# Fitting a minibinder to a cold-shock protein

The starting design is a 76-residue minibinder that lays a short strand alongside a strand of its target, a cold-shock protein from Planococcaceae, with helices covering the neighbouring surface.

Target sequence: MSDEVLSGEGKVKWFDGDKGYGYITAPDGEEFFVETISINMDLGVLVPGQEVKFNIVEGNPERERIATNVTMKF

Starting binder: PDIKEMKRVIEEIKRLLREHPKEGYTPEVRELIHRLVRLFEKNGVSVSIDEDLSREEVIMVVENSELMVDFLEKNQ

Structure prediction before any mutation:
């Protein structure tokens, strides 16, 4: 059975490099939580307005879903 | 350094888009975008690229790239 990884795209709403987290807004308006550890770039930060691709982790059902493996979208 | 080259590549993409308003992801634009990807990756920015892009998506690539270059320039 093949494993399907949930993925998404969106724009960085904001990212606080000092606190190490931020949010990405998908085209449907859903906001995804993102932490520094989940950024798949040595740069280790995101820039507001940046288009990104990411994998989705459901995590805690009472919270927003989590973006992982975040990269710059071309 | 790389920031100046990133800017040169971005400006060339913008020039091609202006001079050819009904074109988008031509072989020349593709070459420039792939060069830009390599420059970003060299500087710690991992990029996911689709195989085909519409003209509108190329414009978004330019805008996304300009945001990142501005950030790198101000923080390097």
């Amino acid at each position: 059975m093949s494993d399907e990884v949930l993925s998404g795209e969106g724009k960085v709403k904001w990212f606080d490099g000092d606190k190490g987290y931020g949010y990405i807004t998908a085209p449907d308006g859903e906001e995804f939580f993102v932490e520094t550890i989940s950024i798949n770039m040595d740069l280790g930060v995101l820039v507001p307005g940046q288009e990104v691709k990411f994998n989705i982790v459901e995590g805690n059902p009472e919270r927003e879903r989590i973006a992982t493996n975040v990269t710059m979208k071309f | 350094p790389d920031i100046k080259e990133m800017k040169r590549v971005i400006e060339e993409i913008k020039r091609l888009l202006r001079e050819h308003p009904k074109e988008g992801y031509t072989p020349e634009v593709r070459e420039l975008i792939h060069r830009l990807v390599r420059l970003f990756e060299k500087n710690g920015v991992s990029v996911s690229i689709d195989e085909d892009l519409s003209r509108e998506e190329v414009i978004m690539v330019v805008e996304n790239s300009e945001l990142m270059v501005d950030f790198l320039e101000k923080n390097q």

The binder's strand and the loop before it form backbone hydrogen bonds with target M72 and F74, while side chains from helices 2 and 3 gather around those residues. Helix 3 also reaches a hydrophobic target loop bearing L43, V45 and V47.

All structures and outcomes here are model predictions, and experiments might show something different. Each trial alters the baseline, meaning the best binder so far.

## Trial 1: S48→E

Problem: Does glutamate suit position 48 in the binder's strand?

Solution: Predicted affinity falls. Like serine, glutamate touches target K53 and hydrogen-bonds to T71, and the strand pairing survives. These contacts do not explain the loss.

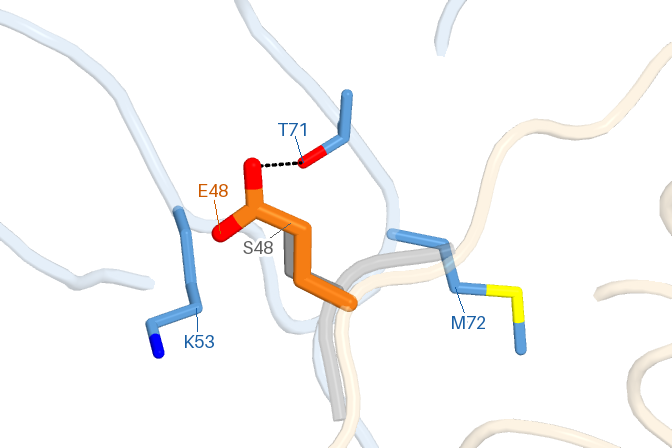
S48→E, with the old side chain gray, the new one orange, and target K53, T71 and M72 blue. Each close-up shows one of several predicted models, with close polar atoms joined by dashes; the discussion ignores those that don't recur across predictions.

## Trial 2: V37→Y + F40→N + G44→I

Problem: What happens when helix 2 and the following loop change together?

Solution: Predicted binding is far weaker, and the binder cannot be placed reliably. Originally, V37 and F40 cover target F74, while G44 bonds to the backbone of target D42 and L43. Crowding, lost hydrophobic surface or loop strain could each contribute.

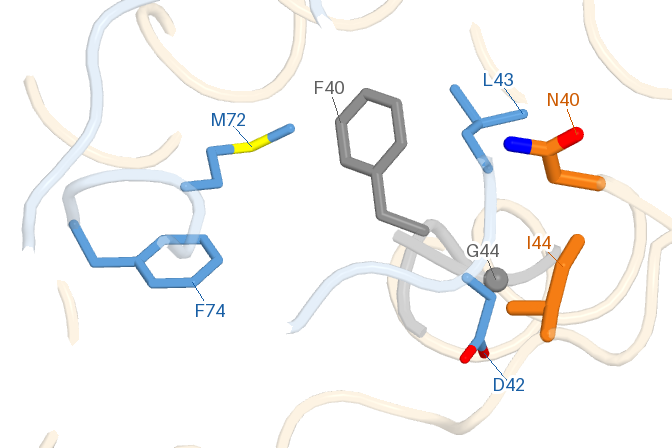
G44→I and F40→N beside target D42, L43, M72 and F74.

## Trial 3: S48→P + D50→E + E57→D

Problem: How does a strand proline fare alongside two swaps between acidic residues?

Solution: Computed binding goes down. Position 48 loses its hydrogen bonds to target T71, M72 and F74. Binder E50 keeps the salt bridge to target K53, and position 57 stays off the interface. Proline, lacking a backbone NH for strand pairing, is the likely cause, though it is not tested alone.

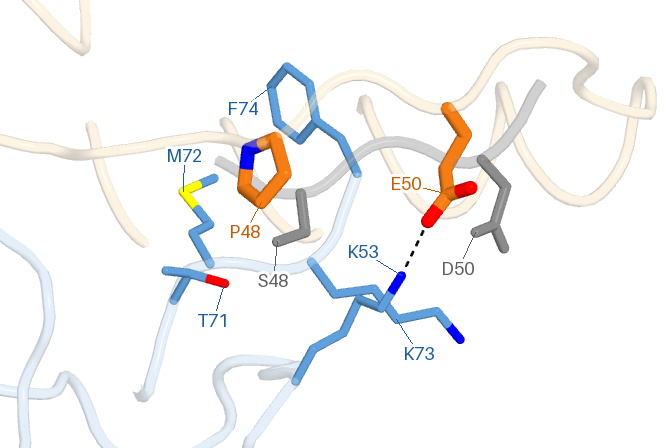
S48→P and D50→E with target K53, T71, M72, K73 and F74.

## Trial 4: F71→D

Problem: Can aspartate replace the aromatic ring late in helix 3?

Solution: Predicted affinity falls sharply. Phenylalanine spans target L43, V45 and V47, whereas aspartate reaches only V47. A short, charged group probably leaves this greasy patch uncovered and is costly to pull out of water.

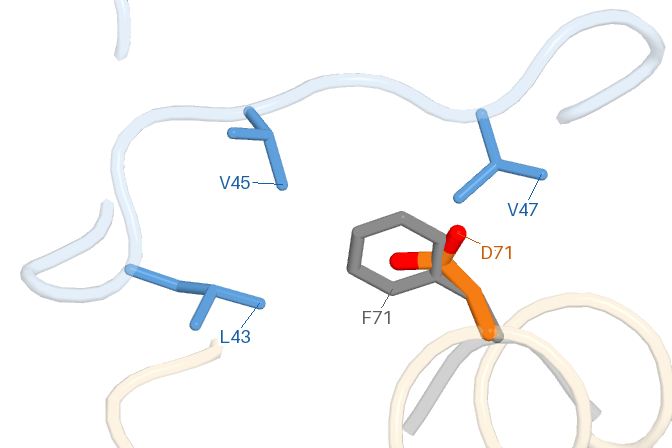
F71→D facing target L43, V45 and V47.

## Trial 5: N64→Y

Problem: What does tyrosine do in the middle of helix 3?

Solution: Predicted binding is greatly reduced, with no dependable model of the complex. The original asparagine hydrogen-bonds to the backbone of target E51 and K73. Its compact amide can both donate and accept such bonds, in a geometry that tyrosine probably cannot reproduce.

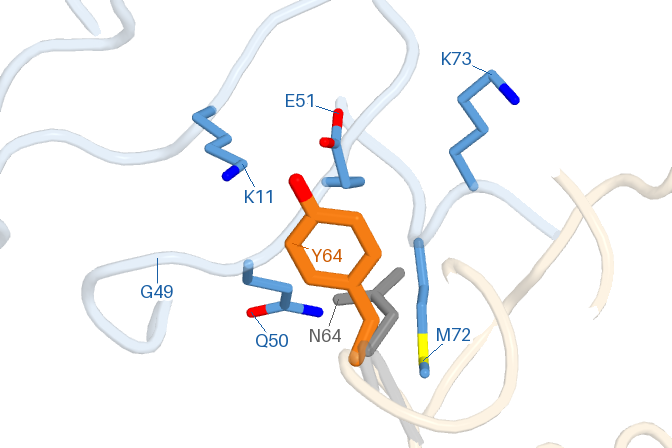
N64→Y laid onto the earlier design's pose, near target Q50, E51, M72 and K73.

## Trial 6: F40→V

Problem: How does a smaller hydrophobic residue serve at this helix 2 site?

Solution: Computed binding drops steeply. Phenylalanine rests against target M72 and F74, but valine only grazes M72, and binder V47 loses its M72 contact too. The site appears to need bulk as well as hydrophobicity.

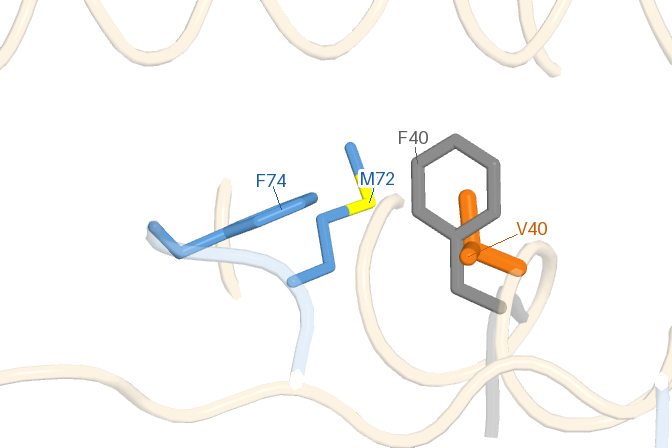
F40→V next to target M72 and F74.

## Trial 7: I49→K

Problem: What follows when a strand isoleucine becomes lysine?

Solution: Predicted affinity rises, and K49 enters the baseline. Both residues lie against target F74, so the contacts offer no clear reason. Lysine may preserve packing with its carbon chain while presenting a charged tip to water.

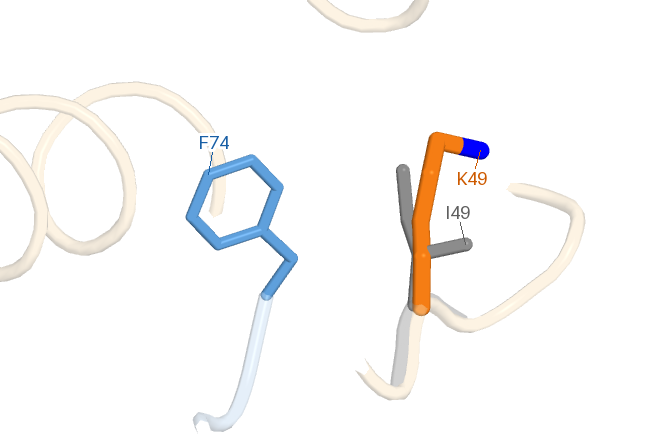
I49→K beside target F74.

## Trial 8: S48→T

Problem: Does threonine suit position 48 in the strand?

Solution: Predicted binding is stronger, so T48 is carried forward. It keeps the hydrogen bonds to target T71, M72 and F74 and regains a K53 contact missing from the baseline. Glutamate also touches K53, so a likelier explanation is that threonine's branched side chain favors an extended strand.

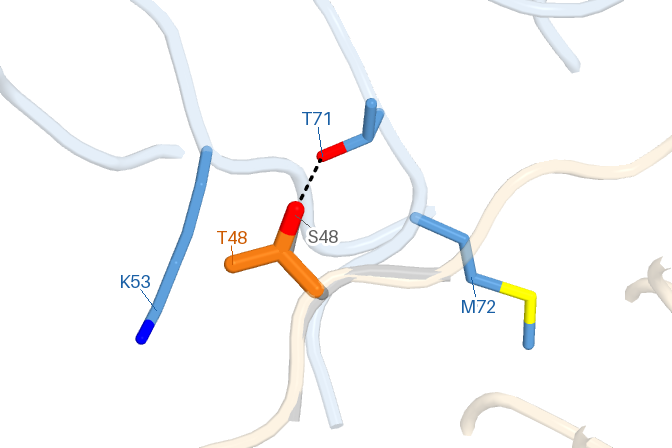
S48→T with target K53, T71 and M72.

## Trial 9: F40→Y + F71→Y + L72→H

Problem: What comes of adding polar groups to helices 2 and 3?

Solution: The variant is far inferior by the score, and its placement is uncertain. In the baseline, F40 meets target M72 and F74, F71 covers the hydrophobic loop, and L72 brushes target L43. Burying polar atoms may be costly, but no substitution can be singled out.

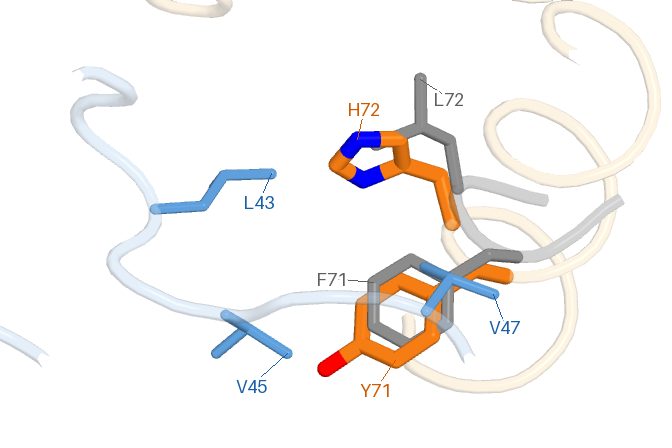
F71→Y and L72→H near target L43, V45 and V47.

## Trial 10: V37→A + T48→S + F71→L

Problem: How does trimming side chains in helix 2, the strand and helix 3 play out?

Solution: Predicted binding is reduced. Each smaller residue keeps its target partners, although the binder's loop rearranges its contacts and G44 loses a backbone bond to target L43. Undoing the helpful threonine plausibly contributes, but the effects cannot be separated.

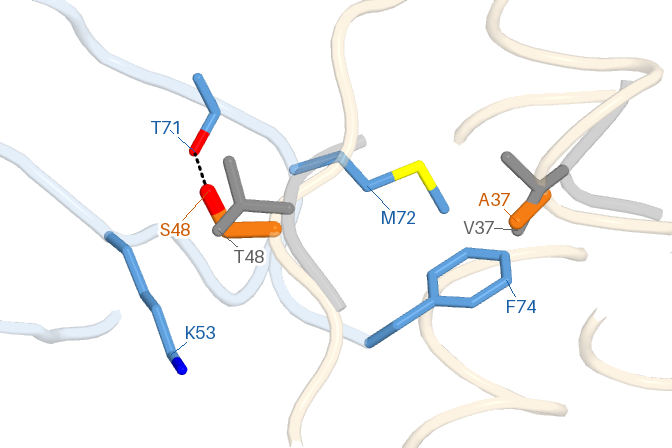
T48→S and V37→A with target K53, T71, M72 and F74.

## Trial 11: V61→E

Problem: What does a negative charge do at position 61 of helix 3?

Solution: Computed binding goes down. Glutamate retains valine's contact with target F74 and forms a salt bridge to K73, but sits near the target's negative E51. Binder L36, V37 and F40 all lose touch with F74. Repulsion and disturbed packing probably outweigh the new ion pair.

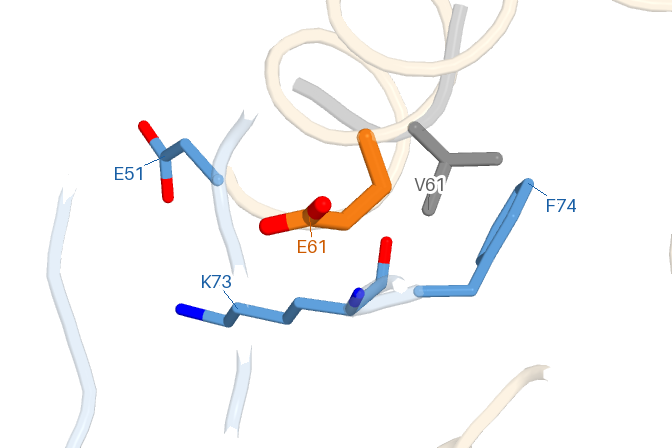
V61→E among target E51, K73 and F74.

## Trial 12: N64→I

Problem: Can a hydrophobic residue of similar size replace this helix 3 asparagine?

Solution: Predicted affinity falls a long way, and no trustworthy arrangement emerges. Baseline N64 hydrogen-bonds to target Q50 and the backbone of E51 and K73. Isoleucine's side chain cannot make such bonds, suggesting that polarity matters here.

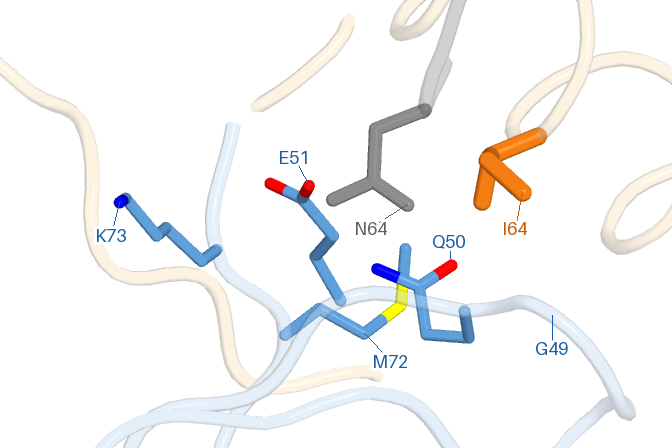
N64→I with target G49, Q50, E51, M72 and K73.

## Trial 13: N64→F

Problem: How does phenylalanine fare at the same position?

Solution: Predicted binding is much weaker, again without a reliable complex. Tyrosine, isoleucine and phenylalanine all remove the amide that bonds to the target's backbone, the simplest explanation for their shared outcome.

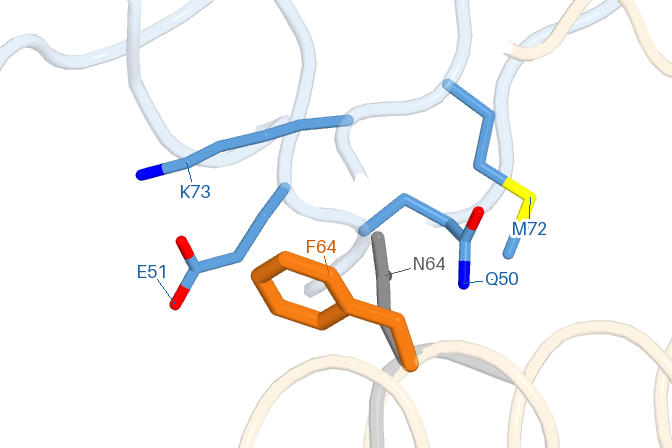
N64→F laid onto the earlier design's pose, beside target Q50, E51, M72 and K73.

## Trial 14: R38→Y + S46→A + F71→L

Problem: What results from changing helix 2, the loop after it and helix 3 at once?

Solution: Predicted binding is improved, and all three substitutions join the baseline. Position 38 makes no lasting target contact in either form. A46 keeps the backbone bond to target M72, bonds to N40 through its backbone instead of a hydroxyl, and nestles against N40 and T71 rather than M41.

L71 covers the same patch as phenylalanine. Nearby, binder M68 shifts from target L43 and V47 to M41, while binder N75 reaches L43 and binder M60 meets target K73. The gain belongs to the combination.

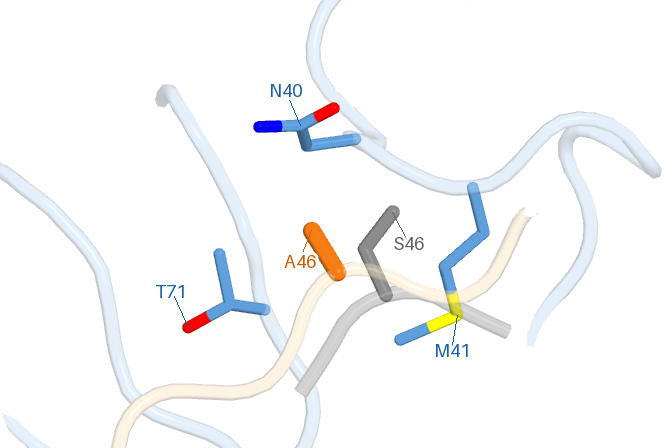
S46→A beside target N40, M41 and T71.

## Trial 15: E31→K

Problem: Does reversing a charge on helix 2 matter?

Solution: Predicted binding is essentially unchanged, and the baseline keeps E31. Neither residue steadily engages the target, which fits the result.

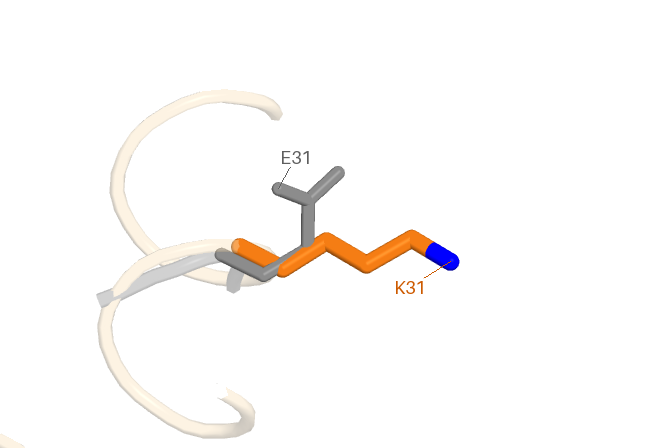
E31→K, with no target residue close enough to draw.

## Trial 16: K4→L

Problem: What does leucine do in place of a helix 1 lysine?

Solution: Computed binding stays about level, so K4 remains. Both side chains lie away from the interface.

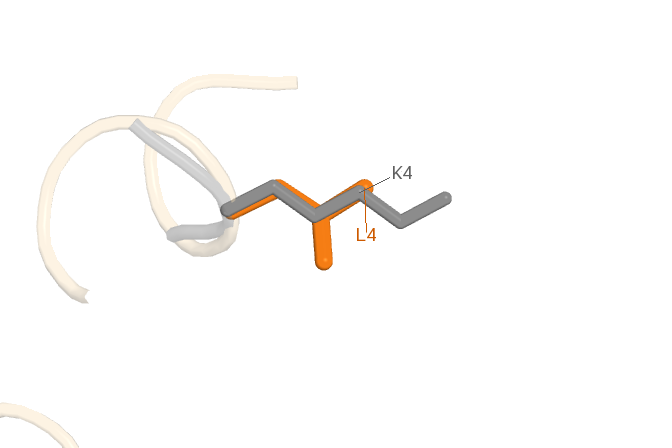
K4→L, with no target residue within drawing range.

## Trial 17: I33→L

Problem: Does moving a side-chain branch in helix 2 make a difference?

Solution: The variant is inferior by the score. Both isomers touch target F74, leaving the loss unexplained by contacts, though isoleucine's shape may fit the ring more closely.

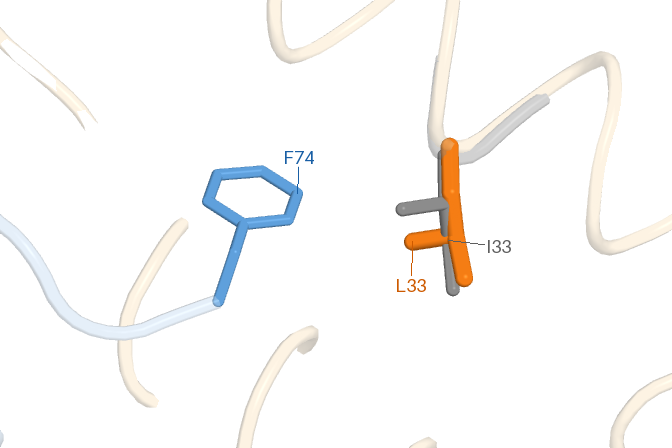
I33→L against target F74.

## Trial 18: A46→S + K49→Y + L71→Y

Problem: What happens when the loop serine returns, with tyrosines in the strand and helix 3?

Solution: Predicted affinity falls markedly. Y49 still meets target F74 and Y71 the hydrophobic loop, but binder positions 44, 46, 60, 68 and 75 revert to their earlier contact patterns. Losing the newer arrangement may contribute, as may either tyrosine.

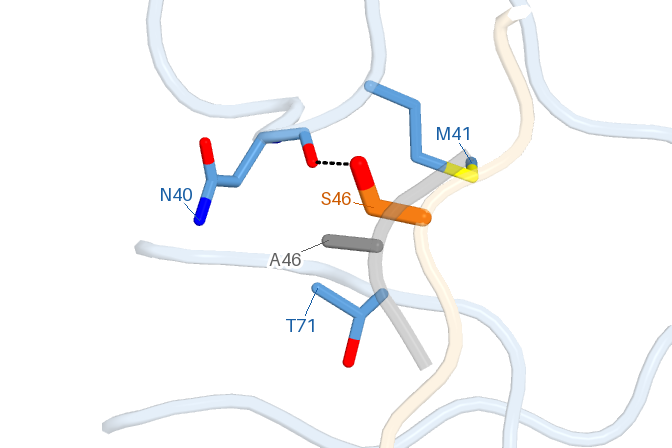
A46→S beside target N40, M41 and T71.

## Trial 19: G44→I

Problem: How does the loop respond when only its glycine is replaced?

Solution: Computed binding goes down sharply, and the binder finds no convincing position. Baseline G44 makes a backbone hydrogen bond with target D42. Glycine probably allows a tight turn or close approach that isoleucine prevents, which could also account for trial 2.

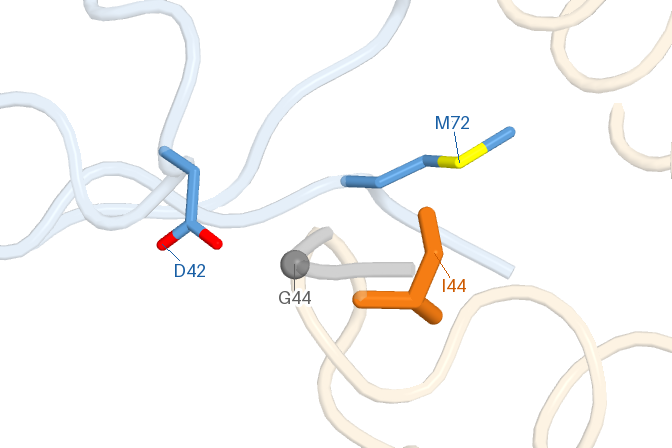
G44→I laid onto the earlier design's pose, near target D42 and M72.

## The final design: R38→Y + S46→A + S48→T + I49→K + F71→L

The best design comes from trial 14. Its predicted binding is far stronger than the starting design's, and its interface is modelled with confidence.

Final binder: PDIKEMKRVIEEIKRLLREHPKEGYTPEVRELIHRLVYLFEKNGVAVTKDEDLSREEVIMVVENSELMVDLLEKNQ

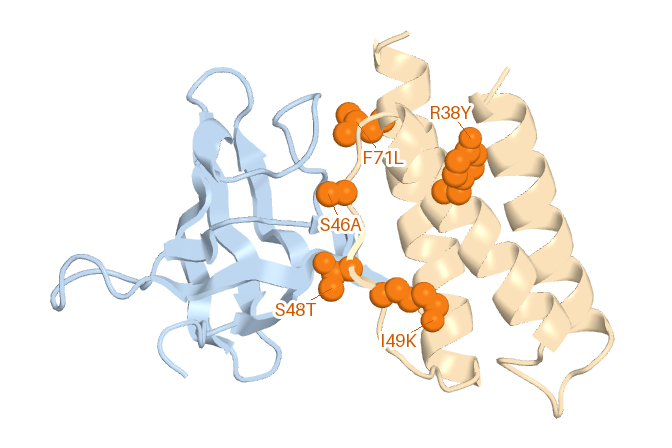
The final complex, with the target pale blue, the binder pale orange and side chains that differ from the start as orange spheres.

## What this target wants from a binder

The predictions favor backbone pairing with target M72 and F74, surrounded by closely fitted hydrophobic side chains. Binder I33, L36, V37, F40, V47 and V61 enclose F74, with a large ring preferred at 40 and isoleucine over leucine at 33. In the binder's strand, threonine is favored at 48 and lysine at 49.

The binder's loop does best with glycine at 44, and helix 3 with asparagine at 64 to bond to the target's backbone. Binder position 71 calls for a hydrophobic residue over target L43, V45 and V47. Leucine there, like A46 and Y38, is supported only in combination.

The predictions argue against acidic residues at binder positions 48, 61 and 71, bulk at 44, hydrophobic or aromatic replacements at 64, and probably proline in the strand. Tyrosine at 71 is also suspect, though never tested alone.